The target, a phosphoribosyltransferase domain-containing protein from Nocardiopsaceae, poses a problem of mixed chemistry. Its site combines hydrophobic helical side chains with positively charged arginines and lysines, bordered by loops with exposed backbone. A binder has to cover nonpolar surface without leaving nearby polar groups stripped of water and unpartnered.

Target sequence: MVVPITYRNGSEGQHSRDLRMYKKTPASEAARKNLTVLFRDFCMRHIRCVKNAAGVASFTHVAFVPSTKKPDQIHPLQALLTPTVQSLRRIDLGVNTDISAESREFNQDWFLLDRIPDPKPQTDVLLIDDTWVSGARAQSAAHRLKRAGARKVVTVVLARQLEPGFAPAQPLVKRITSSPFDRATCAVHEEDAAG

Starting design, an 81-residue minibinder: SDDFENLDPEEYEELKEFVKWLFEMLLLPEEEIKKLDNMNAKEIIKEAIEVLKKYNDEEGKEYLEEFLREMRRRRRRRRRR

All structures and outcomes here come from computation, not measurement. Each round edits the best design so far, called the reference, and is judged against it.

## Round 1: Positions 26, 29 and 59

With L26S+P29Y+E59S in place, the target is predicted to be engaged far worse than by the reference. In the starting binder, Leu26 makes a backbone hydrogen bond to target Ser87, Pro29 grazes target Ser58, and Glu59 forms a salt bridge with target Arg40. Serine cannot supply that charge pairing, but the variant has no reliable pose, and the three effects cannot be separated.

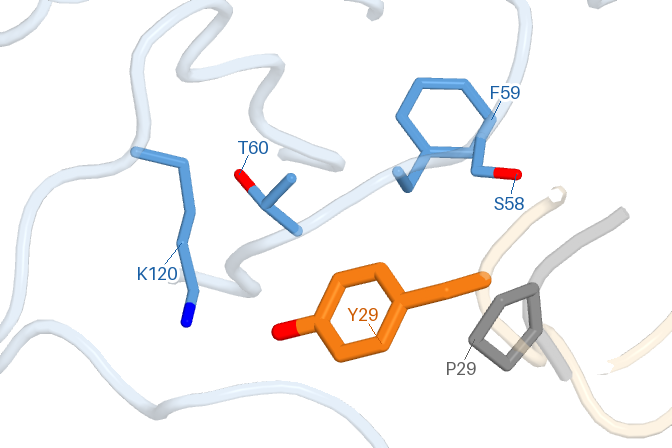
P29Y near target Ser58 and Phe59, with the old side chain gray, the new one orange and target residues blue. Throughout, dashed lines are the polar contacts of just the one model drawn; the text counts only contacts that most of the models share.

## Round 2: Isoleucine at 55

Owing to Y55I, the complex is predicted to weaken. Tyr55, in the binder's third helix, lies against target Gln86 and Ser87 and makes a backbone hydrogen bond to Gln86. The variant cannot be placed with confidence; a short, branched side chain may cover this polar loop poorly.

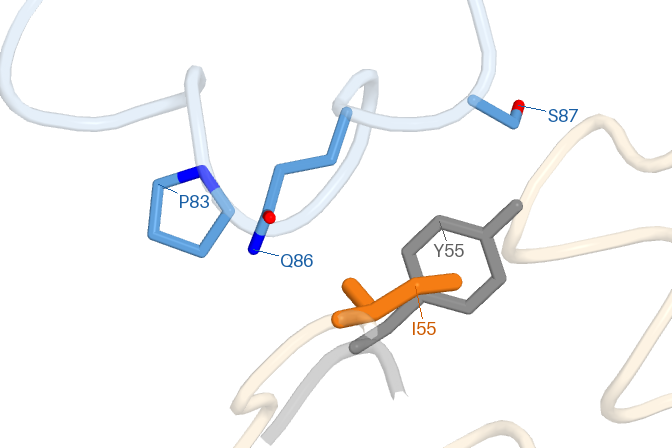
Y55I beside target Pro83, Gln86 and Ser87.

## Round 3: Positions 26, 31 and 55

The L26V+E31D+Y55R variant, modelled with the target, is seemingly a far weaker binder, and its pose is uncertain. Binder Glu31 has no lasting target contact to lose, so suspicion falls on positions 26 and 55, which both meet the target's Gln86–Ser87 loop.

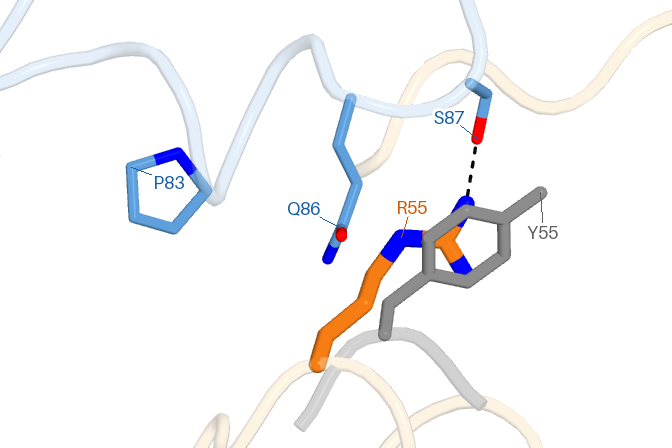
Y55R near target Pro83, Gln86 and Ser87.

## Round 4: Asparagine at 55

With Y55N in place, predicted engagement is far worse than for the reference, and no dependable pose emerges. Polarity alone evidently does not replace the binder's tyrosine. Asparagine may be too short to lie along target Gln86, and it is also a poor helix former.

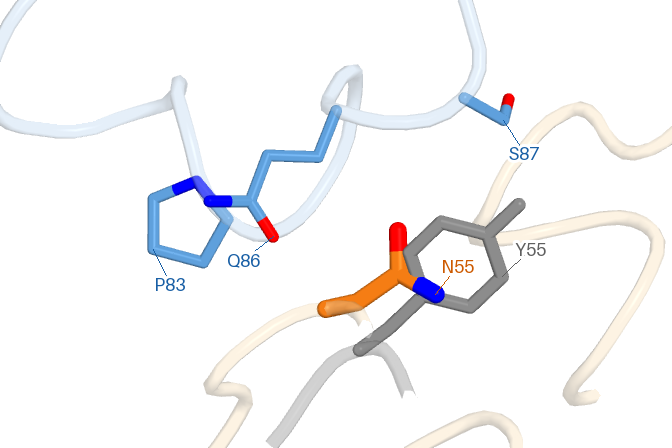
Y55N with target Pro83, Gln86 and Ser87.

## Round 5: Serine at 28

Owing to L28S, the modelled complex weakens. Leu28, in the loop after the binder's first helix, only brushes target Ser87, yet the variant's placement becomes uncertain. So light a contact does not explain the loss; the leucine may help shape the binder's own loop.

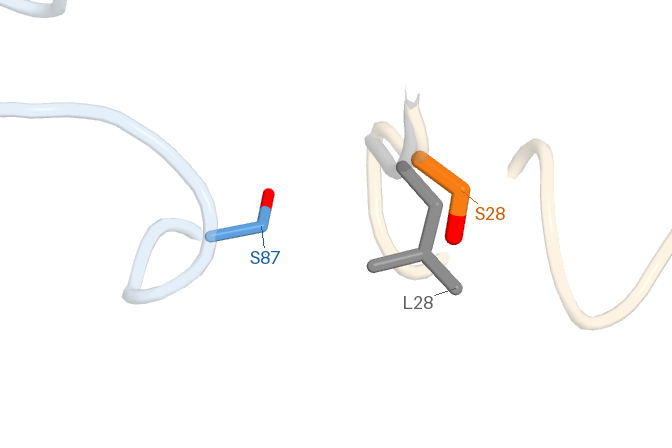
L28S next to target Ser87.

## Round 6: Positions 27, 55 and 63

The L27M+Y55E+Y63F variant appears in the model to be a far weaker binder, with no settled pose. The binder's loop residue Leu27 normally sits in a hydrophobic pocket of target Cys43, Ile47, Val85 and Leu88, while Tyr63 only skims target Arg40. Methionine keeps the nonpolar character at 27, but the already sensitive Tyr55 is also replaced, so methionine cannot be judged alone.

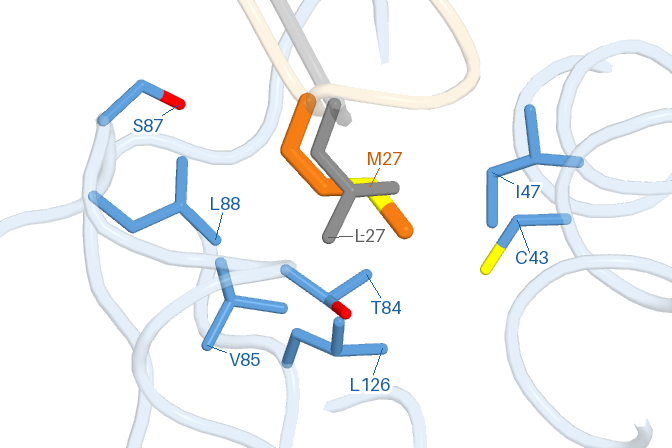
L27M among target Cys43, Ile47, Val85 and Leu88.

## Round 7: Positions 24, 31 and 55

With E24Q+E31D+Y55K in place, the target is predicted to be engaged about as well as by the reference. Binder Glu24 forms a salt bridge with target Arg48; Gln24 instead rests on target Ile47 and hydrogen-bonds to Lys51. Binder Lys55 preserves the packing and backbone bond with target Gln86 and adds a hydrogen bond to Ser87, while Asp31 stays out of contact.

Elsewhere, binder Trp21 leaves target Met44 and binder Leu27 leaves target Cys43, so gains and losses may cancel. Position 55 need not be aromatic, at least in this combination. The starting design remains the reference.

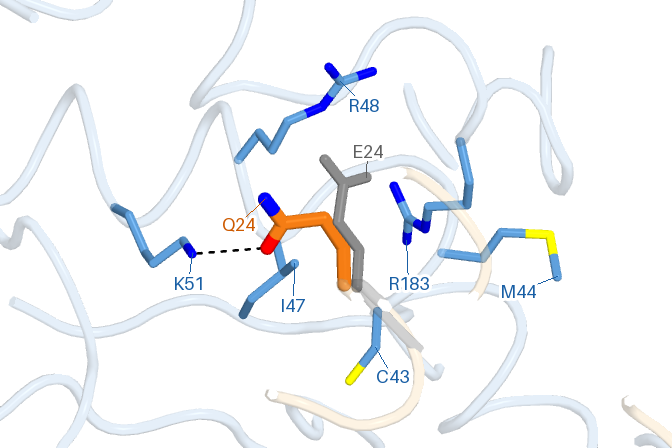
E24Q near target Ile47, Arg48 and Lys51.

## Round 8: Isoleucine at 27

Owing to L27I, the complex is predicted to strengthen. Like leucine, binder Ile27 contacts target Cys43 and Leu88 and keeps the backbone bond to Ser87, but it trades Ile47 and Val85 for target Phe59. The two side chains are isomers, so the gain probably reflects shape rather than size. L27I is carried forward.

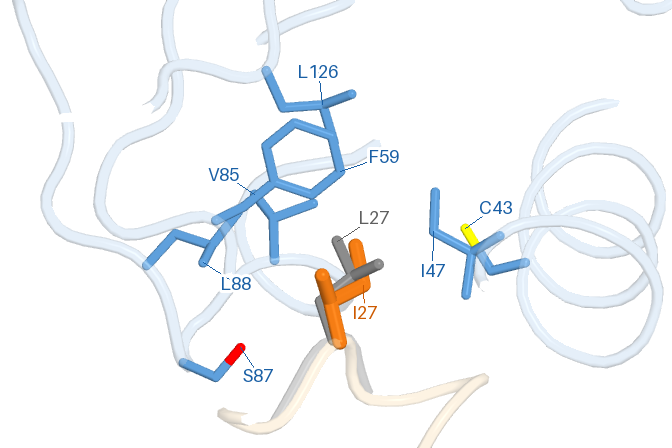
L27I among target Cys43, Ile47, Phe59, Val85 and Leu88.

## Round 9: Positions 26, 55 and 57

Modelled with the target, L26I+Y55H+D57S is seemingly a far weaker binder and lacks a trustworthy pose. Both binder residues that make backbone bonds to the target loop from helices, Leu26 and Tyr55, are replaced. Serine also removes the charge with which binder Asp57 pairs with target Arg40. Any of these could contribute.

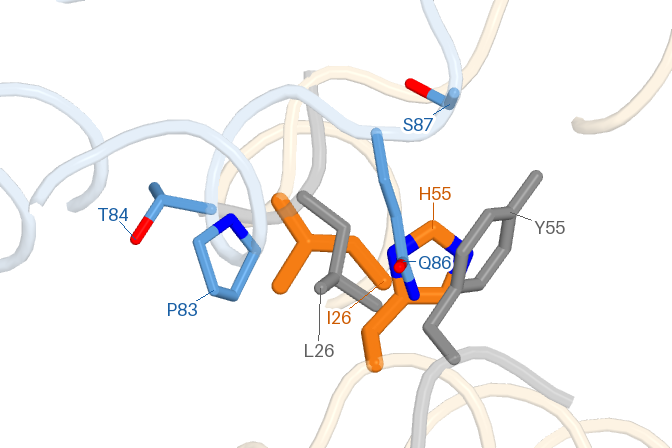
Y55H and L26I beside target Thr84, Gln86 and Ser87.

## Round 10: Phenylalanine at 27

With I27F in place, predicted engagement is worse than for the reference. The binder's ring keeps isoleucine's contacts and also reaches target Phe39, Ile47, Val85 and Leu126, and binder Glu17 gains a salt bridge to target Arg48. However, binder Glu24 loses target Ile47 and Lys51, and binder Met25 loses target Arg40. In this design, filling the pocket seems to cost contacts along the first helix.

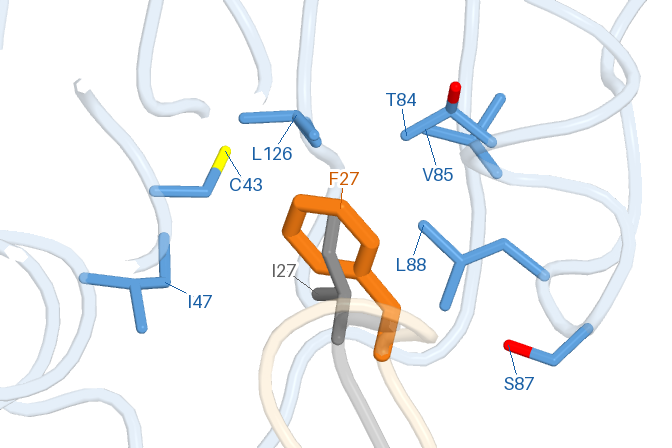
I27F among target Cys43, Ile47, Val85, Leu88 and Leu126.

## Round 11: Lysine at 24

Owing to E24K, the modelled complex weakens greatly and its pose becomes unreliable. In the reference, binder Glu24 forms salt bridges with target Arg48 and Lys51. Neutral glutamine was tolerated alongside other edits in round 7, so repulsion from these two cations probably matters more than the missing acid alone.

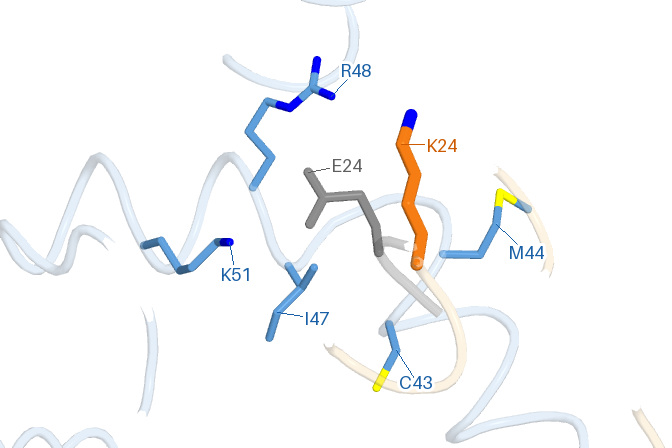
E24K near target Ile47, Arg48 and Lys51.

## Round 12: Arginine at 21

The W21R variant, modelled in complex with the target, is seemingly a far stronger binder. Trp21, in the binder's first helix, rests on target Met44. Arginine keeps that packing and adds a hydrogen bond to the backbone of target Arg45. Binder Glu17 gains a salt bridge with target Arg48, while binder Glu24 loses its bridge to target Lys51.

Arginine's nonpolar stem and hydrogen-bonding tip plausibly suit this mixed surface. It lies close to the like charge of target Arg48, but the binder's neighboring glutamates may offset the repulsion. W21R joins the reference.

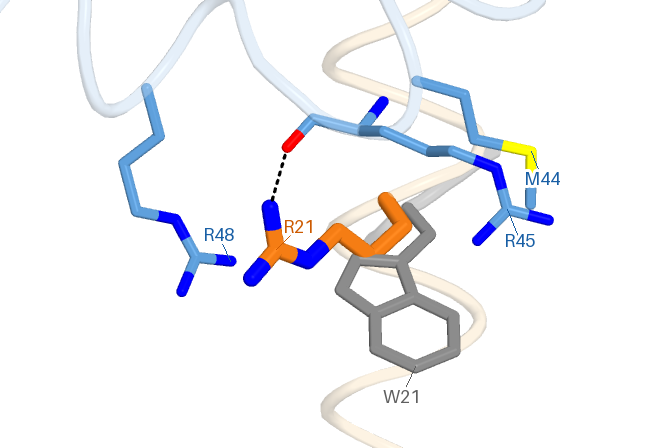
W21R beside target Met44, Arg45 and Arg48.

## Round 13: Phenylalanine at 28

With L28F in place, the target is predicted to be engaged worse than by the reference. Binder Phe28 presses on target Ser87, which leucine only brushes, and binder Ile27 gains target Ile47, but binder Tyr55 loses its packing against Ser87. The ring may displace a more useful contact. Both a smaller and a larger residue have now fared worse than leucine here.

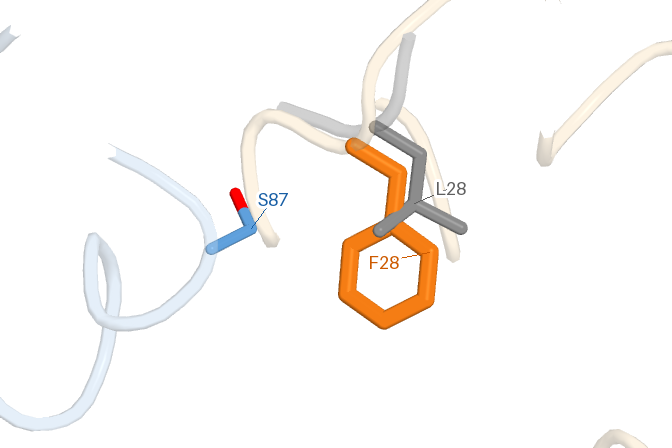
L28F next to target Ser87.

## Round 14: Positions 18, 28 and 30

Owing to F18Y+L28Y+E30G, the complex is predicted to weaken greatly. Binder Tyr18 lies on target Met44 as phenylalanine does, and Tyr28 makes only the same glancing contact with target Ser87. Binder Gly30 retains the backbone bond to target Ser58 but loses glutamate's salt bridge with Lys51. That loss, together with glycine's flexibility in the second helix, is a plausible cause, though it is not isolated.

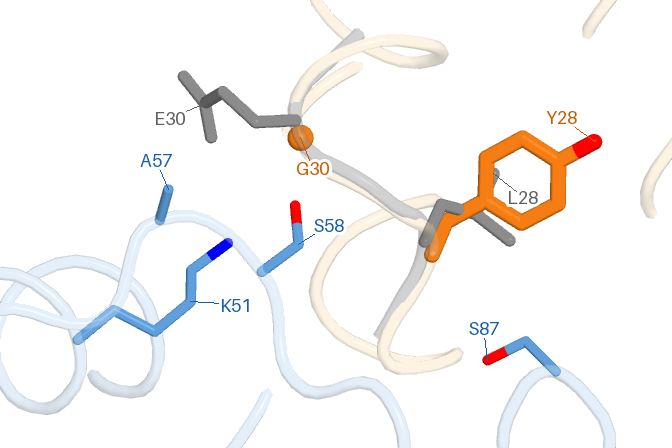
E30G and L28Y near target Lys51, Ser58 and Ser87.

## Round 15: Phenylalanine at 25

In the model, the M25F variant is seemingly a far weaker binder, with no convincing pose. Binder Met25 lies against Arg40 and Met44 on a target helix. A flexible, unbranched chain can follow that surface, whereas a rigid ring may hold the two helices apart.

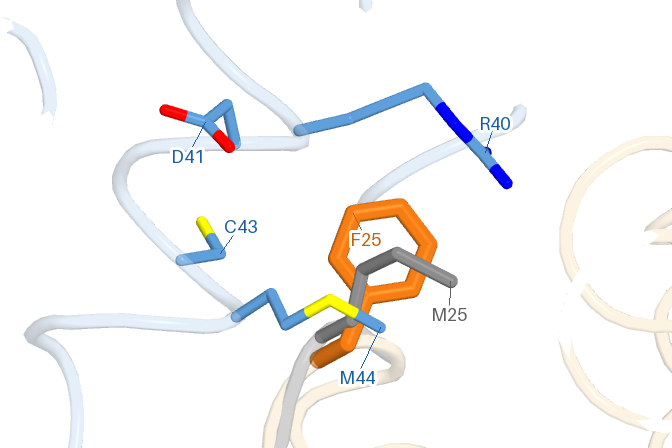
M25F near target Arg40, Cys43 and Met44.

## Round 16: Positions 27, 59 and 81

With I27F+E59L+R81Q in place, predicted engagement is better than for the reference. Binder Phe27 again extends the pocket contacts to target Phe39, Ile47, Val85 and Leu126. In the binder's fourth helix, Leu59 packs against target Arg40 in place of glutamate's salt bridge, while position 81 has no stable contact before or after. Binder Glu24 again loses target Ile47, but this time Met25 keeps target Arg40 and gains Cys43.

I27F alone was unfavorable in round 10, so the difference may lie in the accompanying edits or in the binder's Arg21, acquired since. All three edits are carried forward.

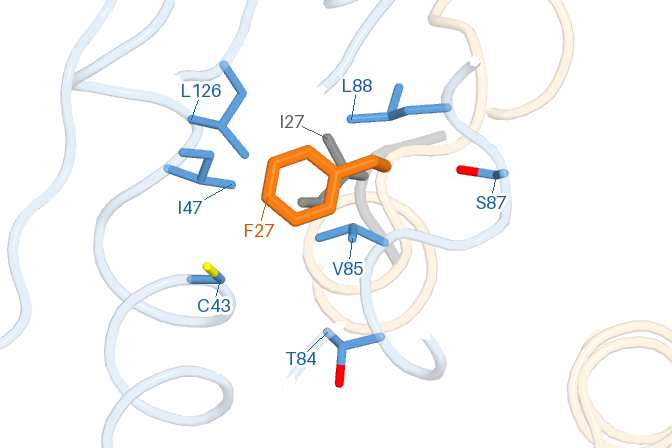
I27F surrounded by target Cys43, Ile47, Val85, Leu88 and Leu126.

## Round 17: Positions 21, 27 and 30

Owing to R21W+F27K+E30N, the modelled complex weakens greatly and can no longer be placed reliably. The edits undo the favorable arginine at binder position 21, put a charge where the binder enters the hydrophobic pocket, and remove the acid that pairs with target Lys51. Each is a credible liability, and their shares are unknown.

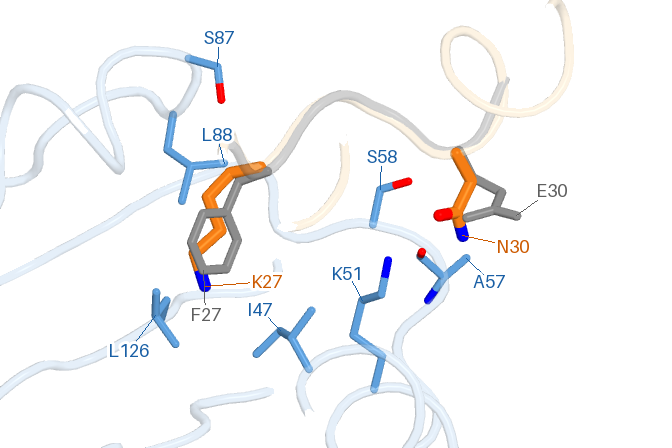
F27K and E30N, laid onto the earlier design's pose, near target Ile47, Lys51, Ser58 and Leu88.

## Round 18: Serine at 27

The F27S variant, modelled with the target, is seemingly a weaker binder. Binder Ser27 keeps the backbone bond to target Ser87 but, of the pocket residues, reaches only Leu88. Binder Arg21 gains a hydrogen bond to the backbone of target Met44, which apparently does not repay the lost nonpolar packing.

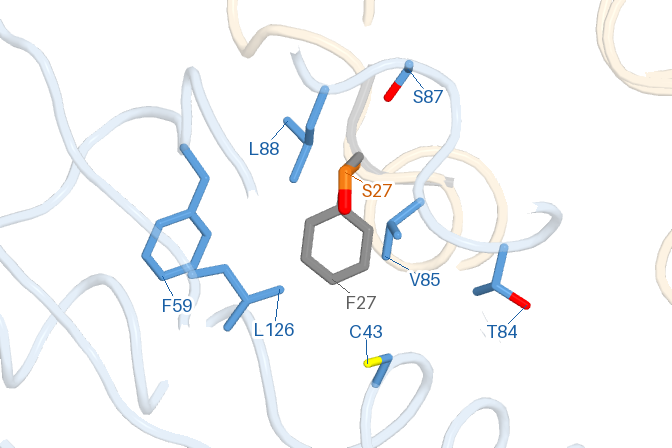
F27S among target Cys43, Phe59, Val85, Ser87 and Leu88.

## What the target asks of a binder

The best design is that of round 16, which differs from the start by W21R+L27F+E59L+R81Q. Its interface is modelled with confidence, and it is predicted to bind far better than the starting design.

Final sequence: SDDFENLDPEEYEELKEFVKRLFEMLFLPEEEIKKLDNMNAKEIIKEAIEVLKKYNDELGKEYLEEFLREMRRRRRRRRRQ

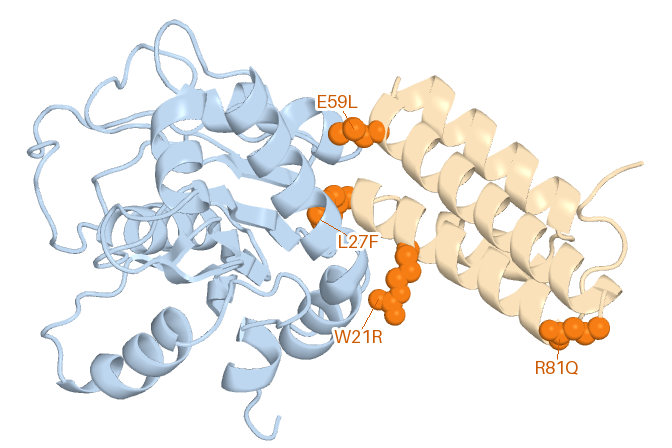
The final complex, with the target pale blue, the binder pale orange and side chains that differ from the start as orange spheres.

The predictions favor a hydrophobic side chain at binder position 27, in the pocket around target Cys43, Phe59 and Leu88. Isoleucine improves on leucine, while phenylalanine's benefit depends on context. Around target Met44, they favor arginine at binder position 21 and flexible methionine at 25, with Phe18, Leu22 and Tyr63 completing the cover.

The target's cations are met by binder acids: Glu17 and Glu24 at Arg48, Glu30 at Lys51, and Asp57 at Arg40, against which binder Leu59 also packs. The target's Gln86–Ser87 loop takes backbone hydrogen bonds involving binder positions 26, 27 and 55. Tyrosine is the safest choice at 55, with lysine tolerated in one combination, and leucine is preferred at 28.

The predictions disfavor a positive charge at binder position 24, a rigid ring at 25, a small polar residue at 27, serine or phenylalanine at 28, and isoleucine or asparagine at 55. Added contacts deserve caution when they cost the binder its fit elsewhere.